Client: The target is an EthD domain-containing protein.

Target sequence: MATLTVLYTKPEADAEAFLAEYKSDHLPIAAKFPKMTSHTTTVFSGTPRGTEAPYYVMFVGTWASQEDMQAAMGDPSIMEASKHAMGMTQKYGNKAEMLIGDEA

Starting minibinder sequence: SAQEKLFYSIFSLLMAAYKALSEDGLIYARDLGKKYLKDEIDRQVIPMVFEFYLRLVRKKLAAEAAAQ

Here is the predicted structure of the unmutated complex.
Amino acid sequence: MATLTVLYTKPEADAEAFLAEYKSDHLPIAAKFPKMTSHTTTVFSGTPRGTEAPYYVMFVGTWASQEDMQAAMGDPSIMEASKHAMGMTQKYGNKAEMLIGDEA
Amino acid sequence: SAQEKLFYSIFSLLMAAYKALSEDGLIYARDLGKKYLKDEIDRQVIPMVFEFYLRLVRKKLAAEAAAQ
Repeated sequence: MATLTVLYTKPEADAEAFLAEYKSDHLPIAAKFPKMTSHTTTVFSGTPRGTEAPYYVMFVGTWASQEDMQAAMGDPSIMEASKHAMGMTQKYGNKAEMLIGDEA
Repeated sequence: SAQEKLFYSIFSLLMAAYKALSEDGLIYARDLGKKYLKDEIDRQVIPMVFEFYLRLVRKKLAAEAAAQ
């Protein structure tokens, strides 16, 4: 089981608008990744100590294998997804980090 | 537009290099984007994708070397 995780920092302003655009516009684009078996989106509200979370939104996409995930990264759907994500982070002034993973 | 078509052409070169496990091909496509793209979003997307693809290529090549 292999994953792609994308972590978005919280915009200093208009975080609710960012989340709304993410859900309405970006998630449908990301859902097109081939052979993805599932995906989740998490909105963070803070840490157990009551401090601000270091990230605001987390996407996790899951594939049956690393081979399937890496093949999906070569599909044309990555073009639209990467351009749209960059457009959002430029518009809202936040950052995205991408992580690849395997089941432990 | 011509810039939009150029962006997708350069991205397609990145994808082809990625599929071929070609670091030189990735560098070539990144350098074309740096030289010819004008749109600020496009100019940021290409290096970001380049770095992502380079890491995946290096991971695959390292796994192949370890299997020797």

Consultant: All structures and binding outcomes here are computed rather than measured.

Client: Would the D42F mutant hurt the binder's grip on the target?

Consultant: Yes, it is predicted to weaken binding. The binder's Asp42, on helix 3, forms a salt bridge with the target's Lys83. Phenylalanine lies against target Ser82, Lys83 and Met86, and the binder sits differently. The new contacts apparently cannot replace the charge pair, so Asp42 stays.

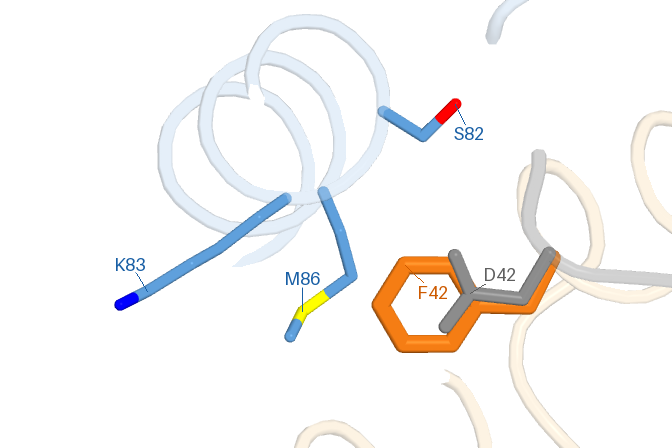
D42F beside target Ser82, Lys83 and Met86, with the old binder laid onto the new pose, the old side chain gray, the new one orange and target residues blue. The close-ups each come from a single predicted structure, whose polar contacts are dashed; the discussion ignores those that don't recur across predictions.

Client: Predict the consequence of M15F for target engagement.

Consultant: Probably much weaker engagement. Met15, on the binder's helix 1, rests against target Asp75, Pro76 and Met79. The mutant cannot be placed reliably, so I can only infer that a rigid ring fits less easily than flexible methionine.

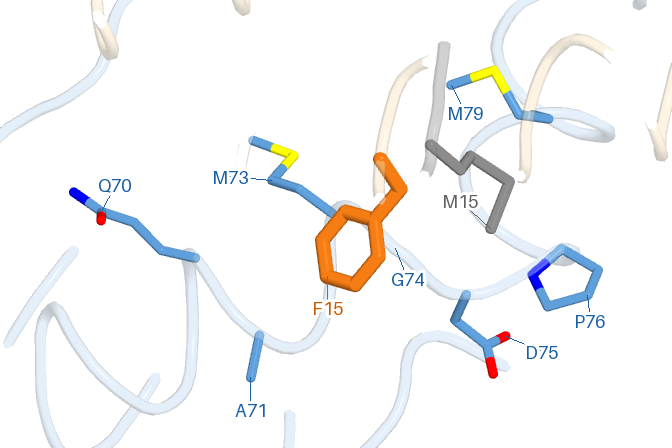
M15F near target Gly74, Asp75, Pro76 and Met79.

Client: What does M48F do to the strength of the complex?

Consultant: It is predicted to strengthen it, and this mutant becomes the parent sequence. Both side chains reach from helix 3 to target Met86 and Met98. With the partners unchanged, the ring plausibly fills the space between those methionines better.

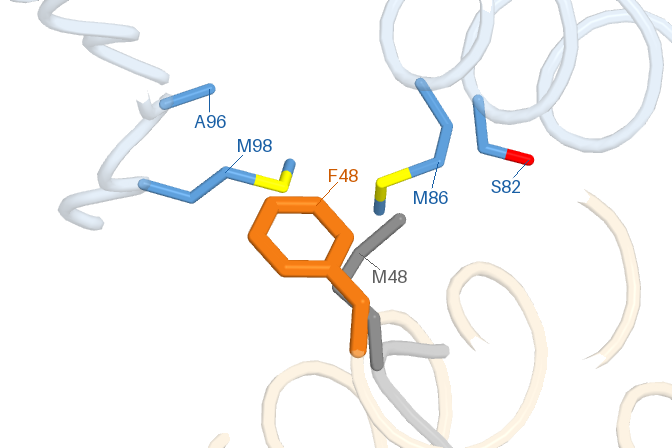
M48F with target Ser82, Met86, Ala96 and Met98.

Client: Does I41V+V45T lose or gain affinity relative to the parent sequence?

Consultant: It gains predicted affinity, and both mutations carry forward. On helix 3, the smaller Val41 keeps isoleucine's contacts with target Met86, Gly87 and Gln90. Thr45 keeps target Ser82 and Met86 and adds Lys83, so its hydroxyl may suit this partly polar spot. Elsewhere, binder Phe48 reaches target Ala96, while binder Tyr18 loses its packing against target Gln70. Neither mutation can be credited alone.

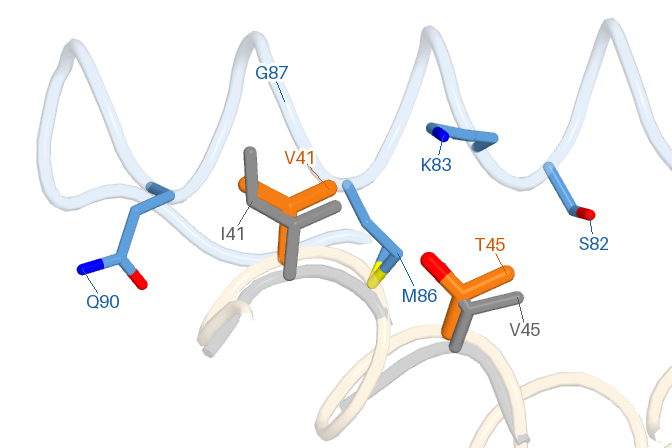
I41V+V45T along target Ser82, Lys83, Met86, Gly87 and Gln90.

Client: Hypothetically, would V49H make this binder worse or better?

Consultant: Far worse, by prediction. The binder's Val49, on helix 3, only grazes target Ser82, and no dependable arrangement emerges with histidine. That faint contact explains little, though there may be no room for a larger, polar ring.

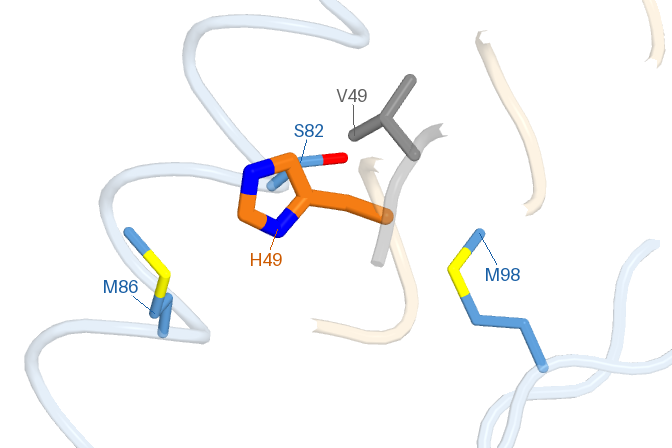
V49H near target Ser82, Met86 and Met98.

Client: Would E40F+D42G hurt the binder's grip?

Consultant: Yes, predicted binding falls sharply, leaving the binder's position uncertain. In the parent sequence, Glu40 on helix 3 brushes target Gln90, and Asp42 pairs with target Lys83. Losing that salt bridge could matter, as could glycine's tendency to loosen helices, but the two mutations' effects cannot be separated.

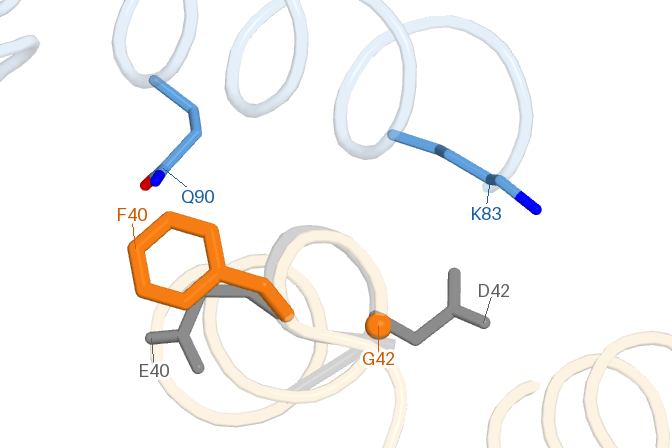
E40F+D42G laid onto the earlier design's pose, with target Lys83 and Gln90.

Client: What do you predict for target engagement with F48W+F52W?

Consultant: Probably weaker engagement. Binder Trp48 keeps target Met86, Ala96 and Met98 and adds Ser82 and Ala85. One turn along helix 3, Trp52 keeps target Met73 and Met98 but loses Leu4 and Ile100. Binder Thr45 and Lys59 also lose touch with target Lys83 and Gln66, respectively. Two bulky rings may keep the helix from settling evenly.

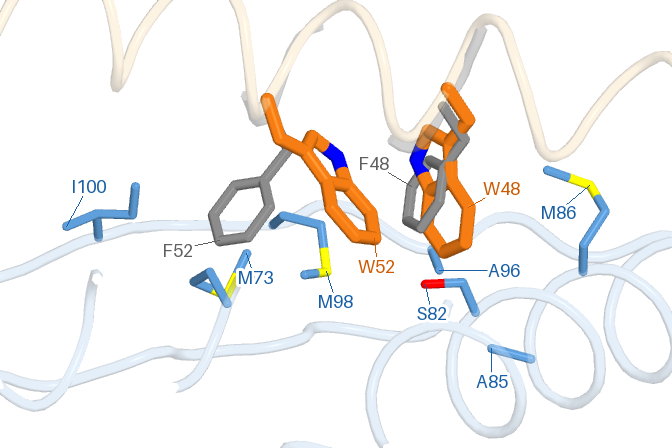
F48W+F52W among target Met73, Ala85, Met86, Met98 and Ile100.

Client: How does Y53L affect the strength of the complex?

Consultant: It greatly weakens the modelled complex. The binder's Tyr53, on helix 3, lies against target Met73 and hydrogen-bonds to its backbone. Leucine has no hydroxyl for that bond and hardly reaches Met73. Binder Lys19 also loses its hydrogen bond and packing with target Gly74, suggesting that the tyrosine helps seat both helices.

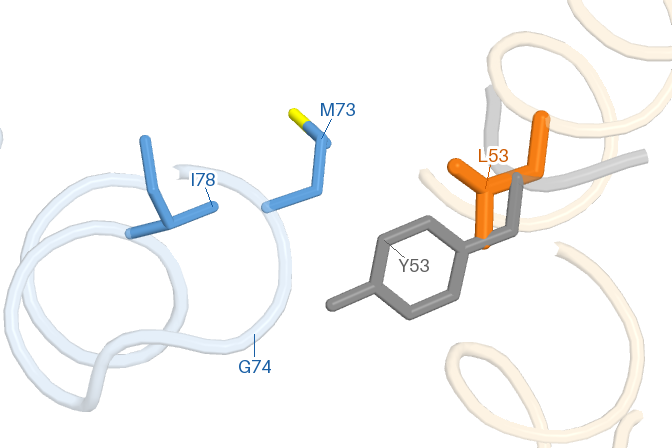
Y53L beside target Met73, Gly74 and Ile78.

Client: Tell me whether F7Y loses or gains affinity.

Consultant: It loses a great deal of predicted affinity. On helix 1, either ring contacts target Met79 and Lys83, so the local contacts don't explain the drop. Binder Val41, Thr45 and Lys59 lose target Gln90, Met86 and Gln66, respectively. Perhaps accommodating the hydroxyl shifts the binder.

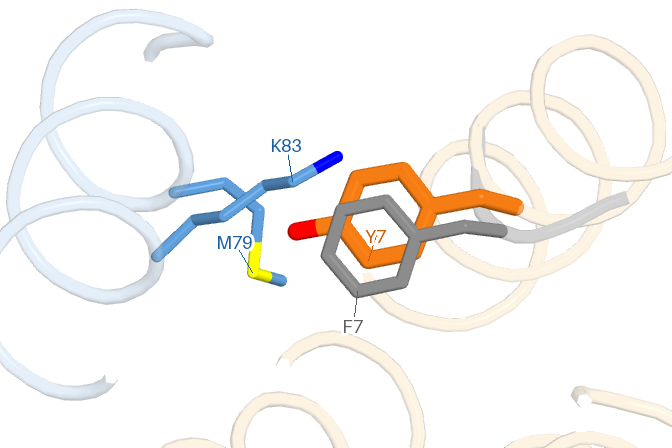
F7Y with target Met79 and Lys83.

Client: Would F7V+F48H make binding worse or better?

Consultant: Much worse is the prediction, with no trustworthy bound structure. Binder Phe7 normally covers target Met79 and Lys83, while binder Phe48 meets target Met86, Ala96 and Met98. Valine is shorter and histidine more polar, so either could undermine the nonpolar packing.

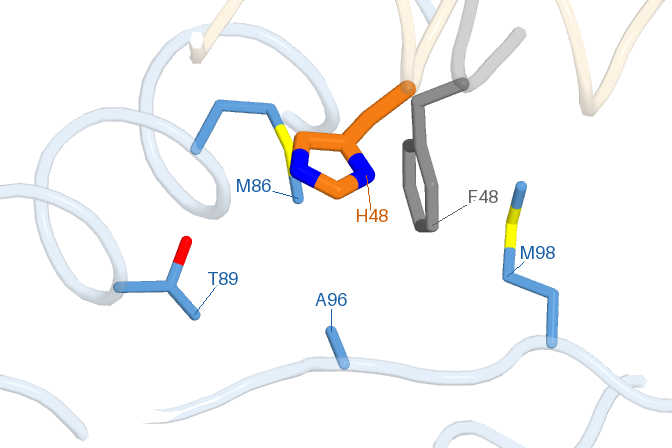
F48H, with the mutant laid onto the earlier design's pose, near target Met86, Thr89, Ala96 and Met98.

Client: Would F48I loosen the binder's grip?

Consultant: Yes, it is expected to weaken binding severely. Isoleucine retains target Met86 but loses Ala96 and Met98, and added helix 1 contacts do not compensate. Being hydrophobic seems insufficient at binder position 48, where reach and shape probably matter too.

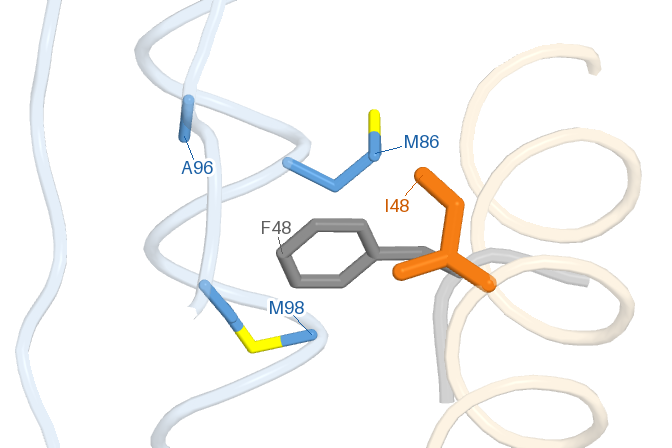
F48I facing target Met86, Ala96 and Met98.

Client: Predict the effect of F7Y+L56F on engagement.

Consultant: Probably far weaker engagement. Binder Tyr7 keeps target Lys83 but loses Met79. On helix 3, Phe56 keeps target Gln70 and Ile100 but trades Met73 for Met69. Since F7Y alone fares very poorly, this says little about L56F itself.

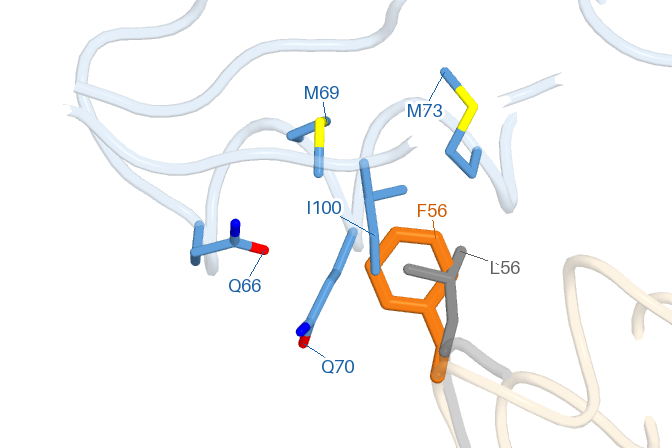
L56F among target Met69, Gln70, Met73 and Ile100.

Client: What does Q44L+F52L do to the complex?

Consultant: It strengthens the modelled complex, giving a new parent sequence. On helix 3, Gln44's hydrogen bond to target Gln90 gives way to leucine nestling against target Met86 and Gln90. Binder Leu52 holds target Met73 and Met98 while releasing Leu4 and Ile100. The backbone of binder Leu56 gains a hydrogen bond to target Gln70, although binder Thr45 loses target Met86. Added nonpolar packing or closer seating of the helix could explain the gain, but neither mutation is tested alone.

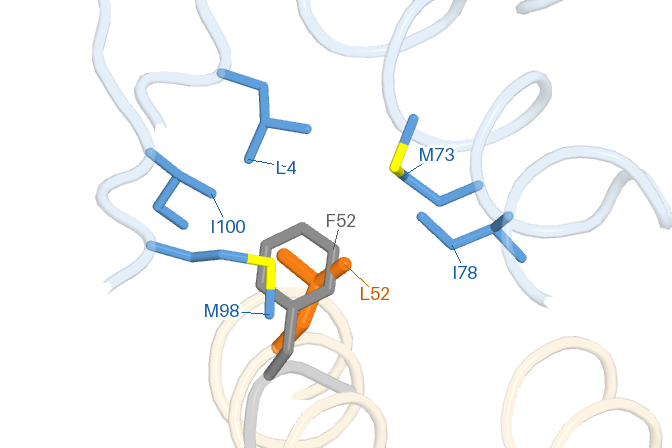
F52L with target Leu4, Met73, Met98 and Ile100.

Client: Does Y8R+F48M lose or gain affinity against that parent sequence?

Consultant: It loses heavily in computed affinity, and its placement is unresolved. Tyr8, on helix 1, leans on target Met79, while binder Phe48 now touches target Ser82, Met86, Ala96 and Met98. Methionine undoes a favorable mutation, and arginine puts a charge beside a nonpolar partner, so both may contribute.

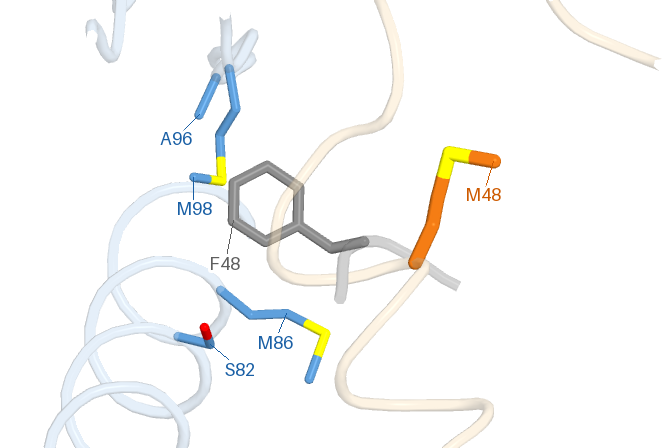
F48M near target Ser82, Met86, Ala96 and Met98.

Client: Hypothetically, would E40R be worse or better for binding?

Consultant: Far worse in the prediction, which yields no convincing complex. Binder Glu40 only skims target Gln90, so direct contacts don't account for this. Reversing the charge might disturb the binder's own helices or its electrostatic match to the target.

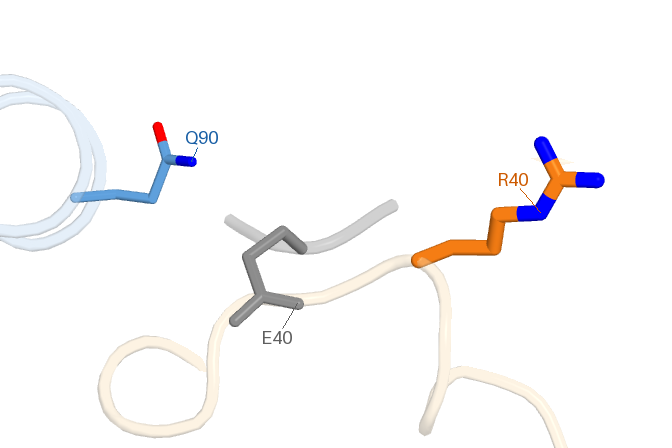
E40R laid onto the earlier design's pose, beside target Gln90.

Client: Would K19T+F48V hurt the grip on the target?

Consultant: Yes, expected binding drops steeply, and the new contacts cannot be assigned. Lys19, on helix 1, touches target Gly74 and hydrogen-bonds to its backbone, which threonine may be too short to do. Binder Val48 probably lacks reach, as isoleucine does, though each mutation's share is unknown.

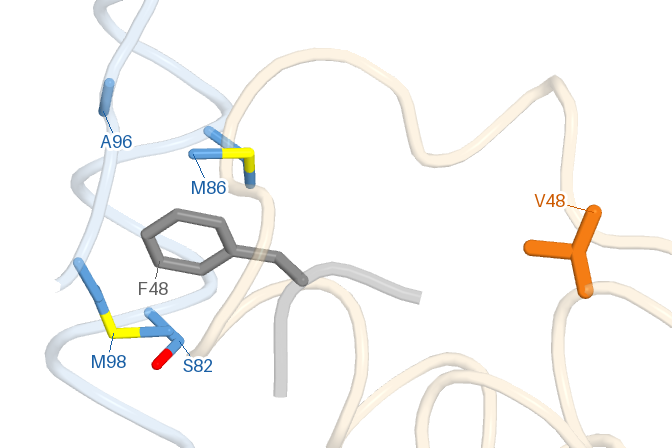
F48V, with the mutant laid onto the earlier design's pose, near target Ser82, Met86, Ala96 and Met98.

Client: Which design ranks highest overall?

Consultant: The one carrying I41V+Q44L+V45T+M48F+F52L. It is predicted to bind far better than the start, with a confidently modelled interface.

Final sequence: SAQEKLFYSIFSLLMAAYKALSEDGLIYARDLGKKYLKDEVDRLTIPFVFELYLRLVRKKLAAEAAAQ

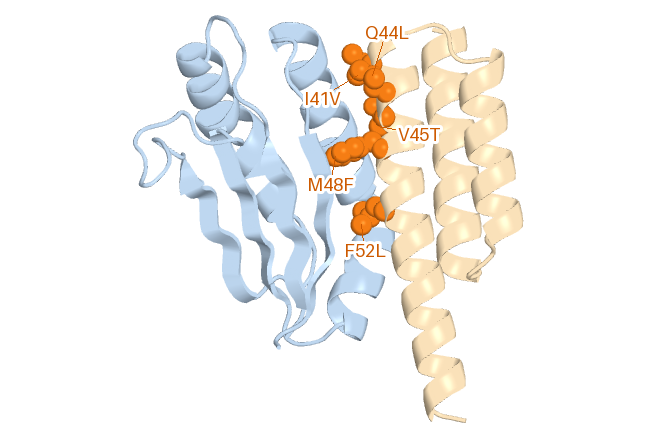
The whole final complex, with the target pale blue, the binder pale orange and side chains that differ from the start as orange spheres.

Client: What does this target want from a binder?

Consultant: The predictions favor well-fitted nonpolar side chains over its methionines. On helix 3, that means phenylalanine at 48 against target Met86, Ala96 and Met98, with Leu56 beside target Met73 and Ile100. Binder Leu44 and Leu52 are favored as a pair, as are the compact Val41 and Thr45. On helix 1, aromatic Phe7, Tyr8 and Phe11 surround target Met79, and flexible Met15 meets target Gly74 and Asp75.

The favored design also keeps its polar anchors. Binder Asp42 and Lys59 form salt bridges with target Lys83 and Asp102, while binder Tyr18, Lys19 and Tyr53 hydrogen-bond to the target backbone at Gln70, Gly74 and Met73, respectively.

In the binder, the predictions argue against tyrosine at 7, phenylalanine at 15 or 42, arginine at 40, isoleucine at 48, histidine at 49, leucine at 53, and paired tryptophans at 48 and 52.